Student: The target is the toxin ParE from Escherichia coli: MTAYILTAEAEADLRGIIRYTRREWGAAQVRRYIAKLEQGIARLAAGEGPFKDMSELFPALRMARCEHHYVFCLPRAGEPALVVAILHERMDLMTRLADRLKG

The starting minibinder is: RDLLELYEAGMSREEIVRRAEETAEAAARDPSFSHYAKRFLRETYLDLKAAYEAGASRKAFLKALKIFLAGVRIFSQGFTHKSLAEIIDEIVN

Here is the predicted structure of the unmutated complex.
């Protein structure tokens, strides 16, 4: 079973993290940091470990912190969980997430 | 997509609900939407319609509208099936 997939917007978040980390710390650090993010995302998608229920904002939405980022994930019955955003811990999370959820 | 702005500019709730219905029906016919997405949009559309029929407060109607529109945005954007390692290689290499 595929644990998760990314929306286009979440993929863009990830690409930004990769570019920033490469610029600041180099390619080896990118691989180490993204490996940690991948483990955290996979656990969140599986419902493992602590997460925050974000259902007041969007039905079934979950949030967990992984390293220096917050990951927002939508579990889907019968389908891979959907990662909808990956936002740095220093961002205004509510403003950024609300903007992502405008139709 | 513009439905929230149109409602805030004075479009009637009846017209908002009608346009949301059209959106949900178009998604139901579109094979690029998964079964989960089609069900989500139908159920949240029905919640919006029920809020309209009940004469819900402006706050309650807006909440139902926002959830429906957020679903449209999430499920209409493309998804990536690339691994994180593949994405790293595209940027780093």
């Amino acid at each position: 079973m595929t644990a998760y997939i990314l929306t286009a917007e979440a993929e863009a978040d990830l690409r930004g993290i990769i570019r920033y980390t490469r610029r600041e710390w180099g390619a080896a650090q990118v691989r180490r940091y993204i490996a940690k993010l991948e483990q955290g995302i996979a656990r969140l998608a599986a419902g493992e470990g602590p997460f925050k229920d974000m259902s007041e904002l969007f039905p079934a939405l979950r949030m967990a912190r992984c390293e220096h980022h917050y990951v927002f994930c939508l579990p889907r019955a019968g389908e891979p969980a959907l990662v909808v955003a990956i936002l740095h811990e220093r961002m205004d999370l509510m403003t950024r997430l609300a903007d992502r959820l405008k139709g | 997509r513009d439905l929230l702005e149109l409602y805030e500019a004075g479009m009637s709730r009846e017209e908002i609900v009608r346009r949301a219905e059209e959106t949900a029906e178009a998604a139901a016919r579109d094979p690029s939407f998964s079964h989960y997405a089609k069900r989500f949009l139908r159920e949240t559309y029905l919640d919006l319609k029920a809020a309209y029929e009940a004469g819900a407060s402006r706050k309650a109607f807006l909440k139902a509208l926002k959830i429906f529109l957020a679903g449209v945005r999430i499920f209409s954007q493309g998804f990536t099936h690339k691994s994180l390692a593949e994405i790293i290689d595209e940027i780093v290499n």

All structures and binding outcomes here are predicted, not measured.

What does R73Q/F75Y/I91M do? Binder R73 bonds to target E9 and the backbone of D99, R100 and K102, F75 touches target L74 and L82, and I91 lies along target R15, I18 and R19.

Tutor: It brings a large predicted loss, so the start remains the reference. Q73 forfeits those bonds and Y75 loses target L74, while M91 keeps its contacts. That suggests the first two replacements are costly, though neither is isolated.

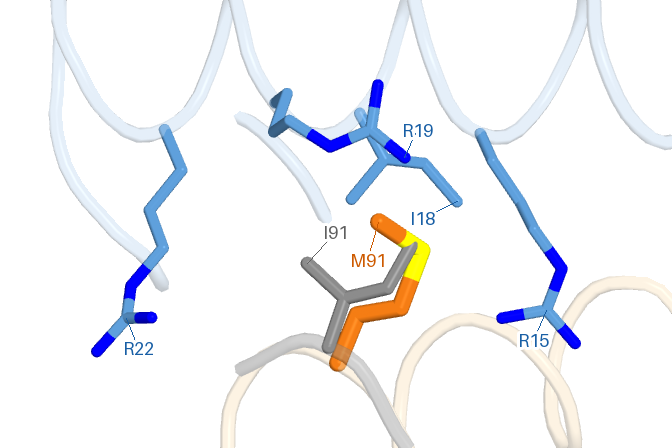
I91M beside target R15, I18, R19 and R22, with the old side chain gray, the new one orange and target residues blue. These views use one predicted model apiece and draw its polar contacts as dashes; the text counts only contacts that most of the models share.

Student: And S34N/A70V/R73Q? Binder S34 hydrogen-bonds to target E79, A70 sits against target F58 and L101, and R73 pairs with target E9.

Tutor: This is predicted to weaken binding greatly. The binder cannot be placed reliably, so its contacts are unknown. R73Q is again a suspect, and valine may crowd position 70.

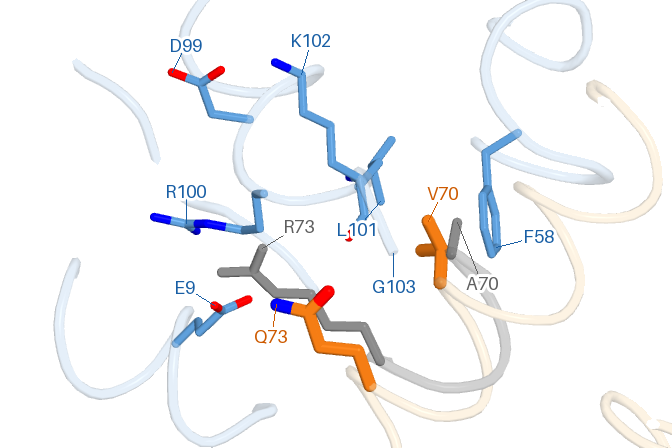
R73Q and A70V with target E9, F58, R100 and L101.

Student: What about S34Q/Y36R/F79I? Binder S34 and Y36 hydrogen-bond to target E79, Y36 also meets target R76, and F79 covers target I5, T7 and L82.

Tutor: It is a poorer predicted binder. R36 gains a salt bridge to target E79, but both earlier hydrogen bonds go, and I79 retains only target I5. Perhaps the charge pair cannot replace those bonds and the ring at 36.

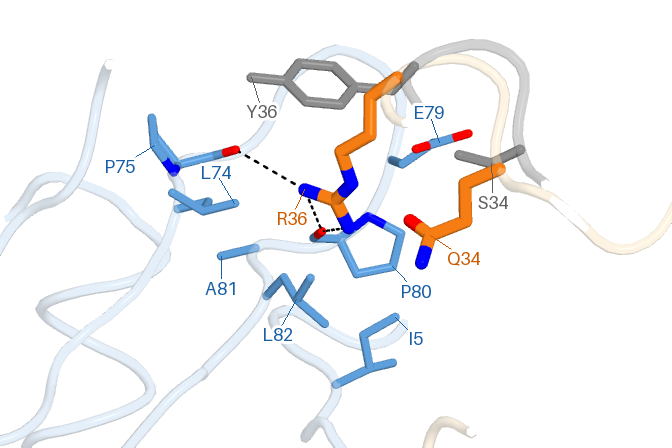
Y36R and S34Q near target P75, E79 and P80.

Student: How does Y36W/Q77L/F79W fare? Binder Y36 rests on target R76, F79 on target I5, T7 and L82, and loop residue Q77 hydrogen-bonds to target T7, A8 and E9.

Tutor: It is far inferior by the score. W36 holds its contacts, W79 keeps only target I5, and L77 loses the hydrogen bonds. Leucine has no amide to make them, which probably contributes.

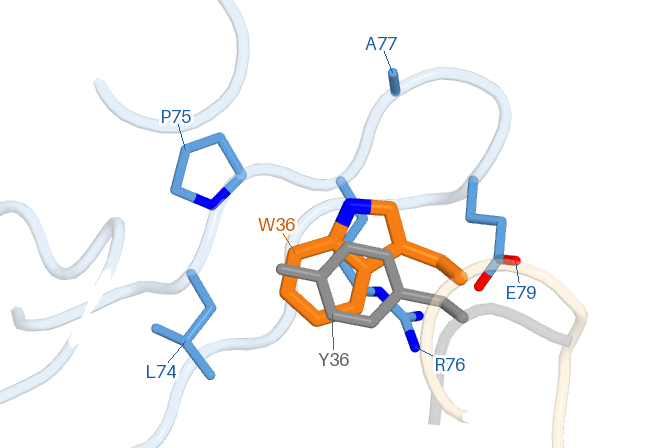
Y36W beside target R76 and E79.

Student: And R1Q/L84S/I87F? Binder R1 grazes target G103. In helix 5, L84 nestles among target Y4, L14, I34 and E38, and I87 meets target E11, L14 and R15.

Tutor: The variant is predicted to impair binding. Q1 and F87 keep the same partners, but S84 holds only target E38. Small, polar serine likely leaves a hydrophobic patch uncovered.

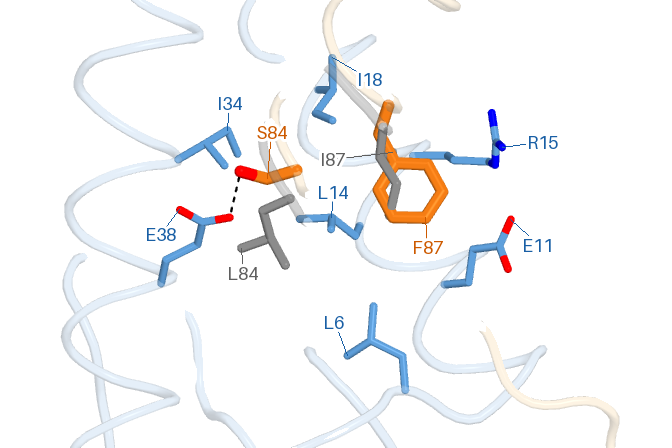
L84S and I87F among target E11, L14, I34 and E38.

Student: What of F75N/Q77K/D89Q? Binder F75 contacts target L74 and L82, Q77 bonds to target T7, A8 and E9, and D89 brushes target R31.

Tutor: The predicted loss is large, and no dependable binding arrangement emerges. Removing a hydrophobic ring and the glutamine's hydrogen bonds together is a plausible cause.

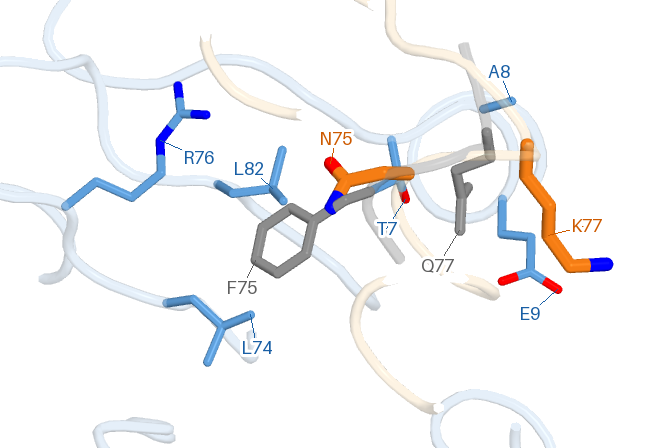
Q77K and F75N with target T7, E9, L74 and L82.

Student: And L69A/F79D/T80H? Binder L69 skims target G103, F79 covers target I5, T7 and L82, and T80 bonds to target L6 and E11.

Tutor: Predicted binding is about unchanged, so the reference stays. A69 remains marginal, D79 keeps only target I5, and H80 loses both bonds. The contacts do not explain this tolerance.

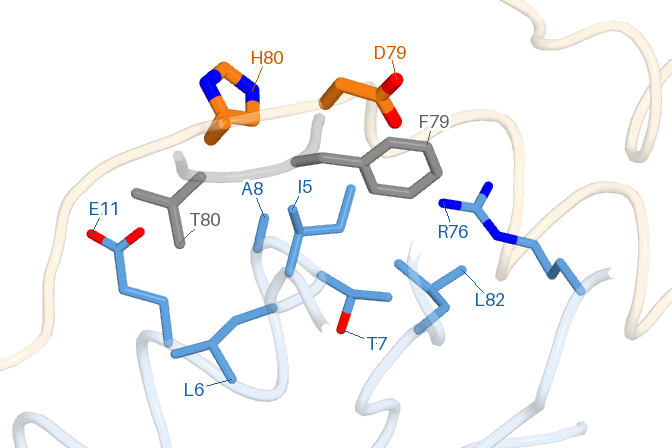
F79D and T80H near target I5, L6, T7 and E11.

Student: What happens with Y36Q/R73D/I74Y? Binder Y36 touches target R76, R73 pairs with target E9, and I74 fits against target F58, V84 and L101.

Tutor: It is a much poorer predicted binder, with no trustworthy placement. Aspartate may repel target E9, and tyrosine may be too bulky for the hydrophobic site at 74.

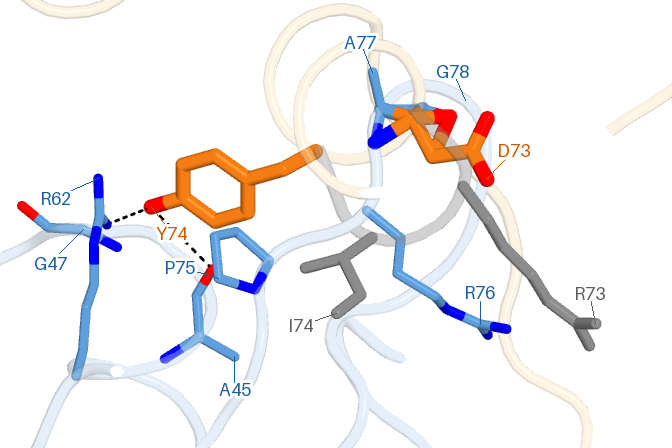
I74Y and R73D, with the old binder overlaid on the new pose, near target R62, P75 and R76.

Student: And D2T/H35P/R73K? Binder D2 has no stable contact, H35's backbone bonds to target E79, and R73 engages target E9 and the backbone of D99, R100 and K102.

Tutor: This is predicted to improve binding and becomes the reference. K73 keeps the salt bridge and the bonds to target D99 and R100, T2 and K73 touch target G103, and P35 loses its bond. Removing an acid near the target's C-terminus may help, but no replacement can be credited alone.

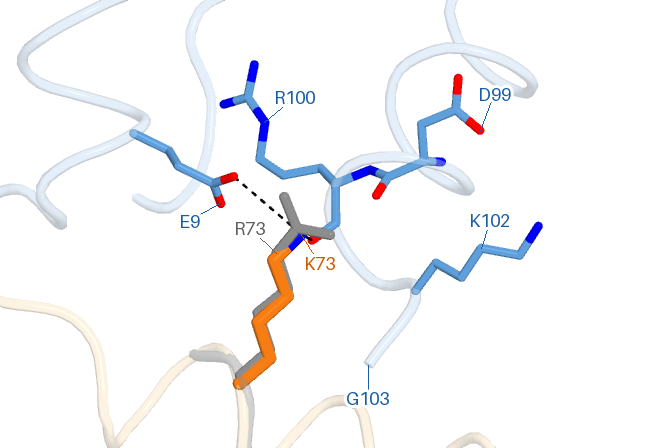
R73K beside target E9, D99, R100 and G103.

Student: How about Y36F/F40T/I88V? Binder Y36 meets target R76 and E79, F40 lies on target F58 and P59, and I88 on target I18, V30, R31 and I34.

Tutor: A slight predicted gain makes this the reference. F36 and V88 keep their partners, while T40 retains only target F58, which binder I67 now also reaches. Smaller side chains may let the helices settle closer.

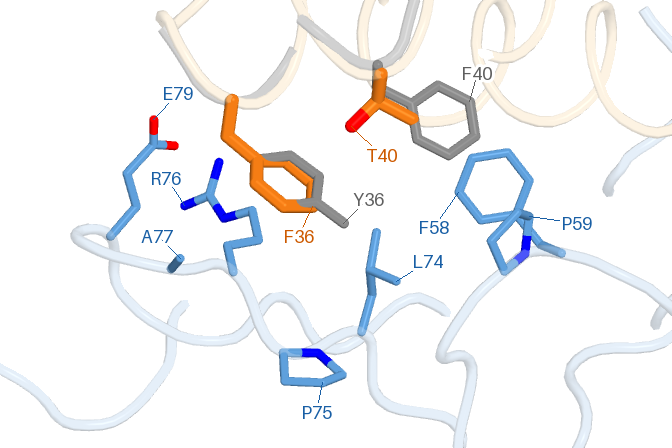
Y36F and F40T with target F58, P59, R76 and E79.

Student: And K63Y/K73Y/E90W? These binder residues form salt bridges with target E56, E9 and R15, respectively.

Tutor: It is slightly inferior by the score. The bridges all go, but Y73 hydrogen-bonds to target E9 and lies against target R100, L101 and G103, which may cushion the loss.

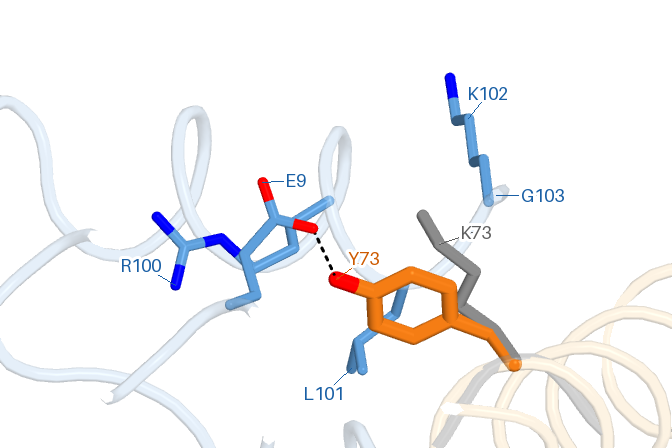
K73Y among target E9, R100, L101 and G103.

Student: What does F36Y/G71A/F79L do? Binder F36 touches target R76 and E79, G71 scarcely reaches target F58, and F79 covers target I5, T7 and L82.

Tutor: It is about level with the reference by the score and is not kept. Y36 and L79 preserve their contacts. A71 gains target F58 while binder T40 and F75 lose it, possibly an even trade.

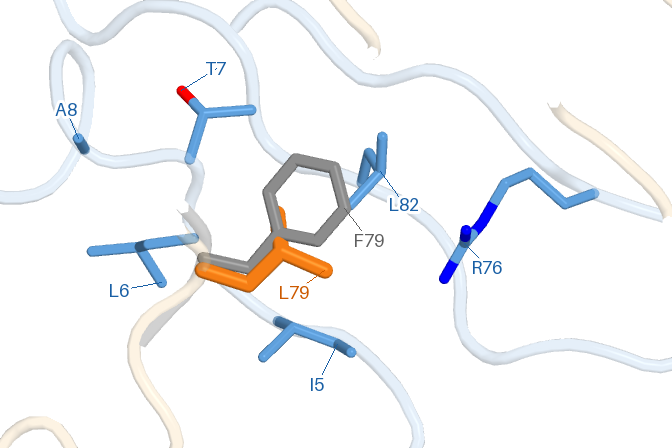
F79L beside target I5, T7 and L82.

Student: And E43R/T44Y/V92L? Binder E43 and T44 lack lasting contacts, and V92 touches target A27 and V30.

Tutor: Predicted binding hardly moves, and the reference stands. Y44 reaches target F58 and P59, and L92 adds target R22 and R31. Binder T40 and I67 lose target F58, perhaps cancelling the additions.

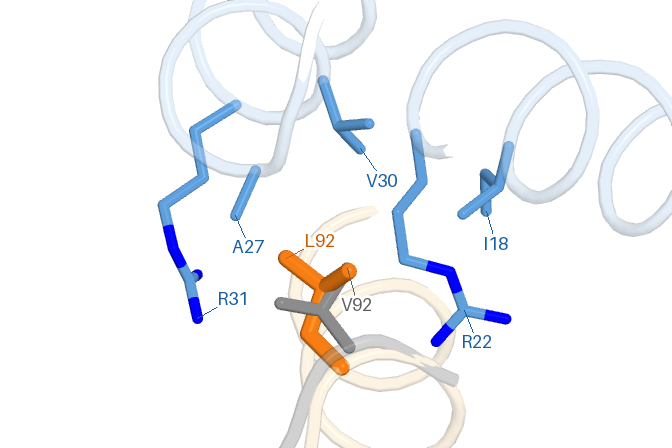
V92L near target R22, A27, V30 and R31.

Student: What about P35N/L84I/I91E? Binder P35 grazes target E79, L84 contacts target Y4, L14, I34, L37 and E38, and I91 lies along target R15, I18 and R19.

Tutor: There is no clear predicted gain or loss, so nothing carries forward. E91 forms salt bridges with both arginines, possibly offsetting I84's loss of target I34 and L37.

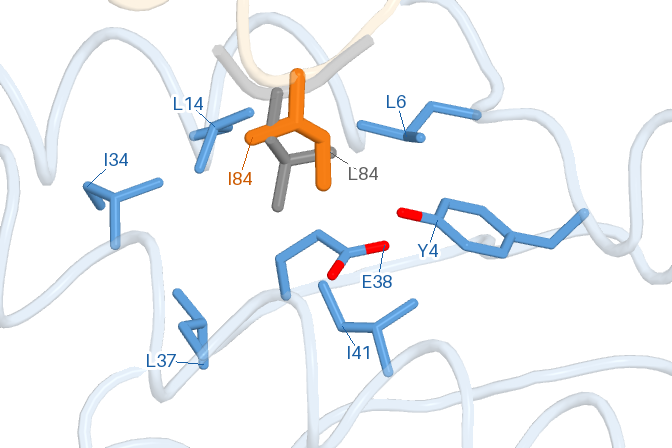
L84I among target Y4, L14, I34, L37 and E38.

Student: And G78E/T80L/I87Q? Binder G78 and T80 bond backbone to backbone with target A8 and L6, and I87 rests on target L14 and R15.

Tutor: This is predicted to weaken binding. The backbone bonds survive, but L80 no longer nests against target L6, and Q87 hydrogen-bonds to target R15. Losing glycine may strain the loop, or glutamine may suit hydrophobic target L14 poorly.

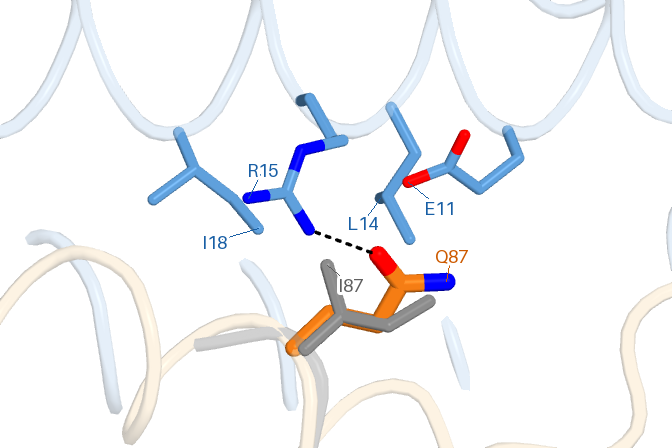
I87Q with target E11, L14, R15 and I18.

Student: How does F36W/R42M/F79V compare? Binder F36 meets target R76 and E79, R42 has no regular partner, and F79 covers target I5, T7 and L82.

Tutor: The prediction is roughly a tie, leaving the reference in place. W36 adds target L74 and A77, while V79 keeps only target I5, so the changes may balance.

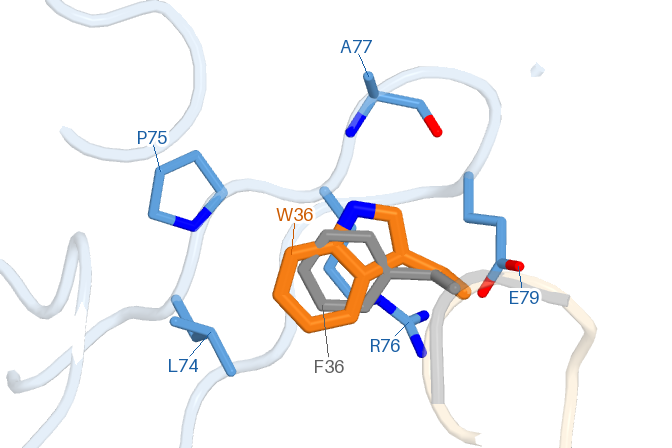
F36W beside target L74, R76, A77 and E79.

Student: And F36Y/L69G/F79L? Binder F36 and F79 have those same partners, and L69 brushes target L101.

Tutor: It is predicted to strengthen binding slightly and becomes the reference. Y36 and L79 keep their contacts, G69 stays peripheral, and binder K73 now touches target K102. F36Y/F79L gives a tie when paired with G71A, so the difference probably lies at 69 or 71, perhaps in extra room for K73.

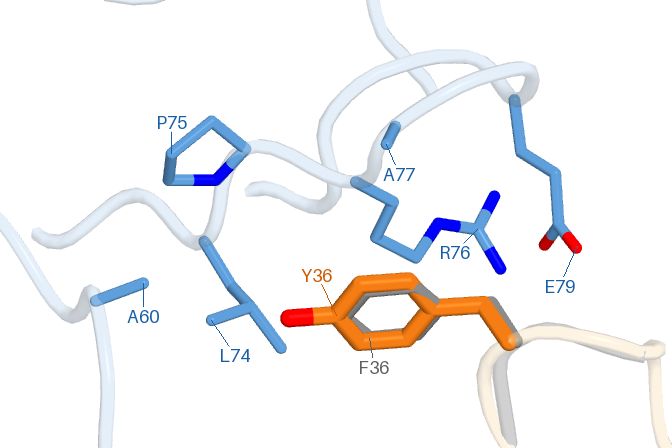
F36Y near target P75, R76 and E79.

Student: Which design is best overall?

Tutor: That last variant, which is far superior to the start by the score. It carries D2T/H35P/F40T/L69G/R73K/F79L/I88V: RTLLELYEAGMSREEIVRRAEETAEAAARDPSFSPYAKRTLRETYLDLKAAYEAGASRKAFLKALKIFGAGVKIFSQGLTHKSLAEIVDEIVN

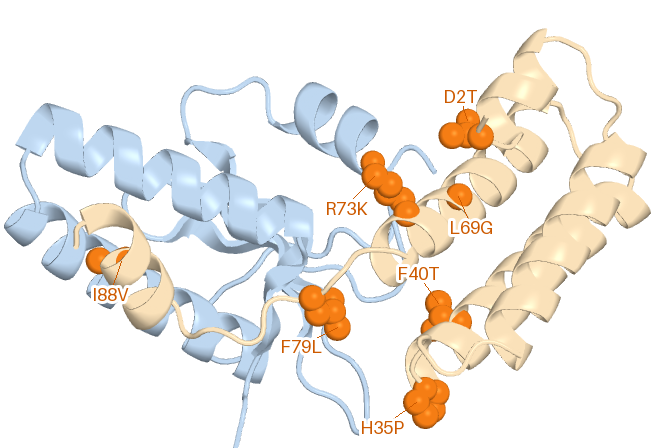
The final complex, with the target pale blue, the binder pale orange and side chains that differ from the start as orange spheres.

Student: What does this target want from a binder?

Tutor: The replacements come in groups, so each preference is an inference. In binder helix 4, the predictions favor small A70 and hydrophobic I74 and F75 against target F58, L74, L82, V84 and L101, with lysine or arginine at binder position 73 for target E9. In the following loop they favor Q77's amide and the backbone bonds of G78 and T80. In helix 5 they favor aliphatic side chains at 84, 87 and 88 against target L14, I18 and I34.

Binder position 36 does best with an aromatic ring, while 79 is fairly tolerant. The predictions argue against glutamine or aspartate at 73, replacing Q77, and polar groups at 74, 75, 84 or 87.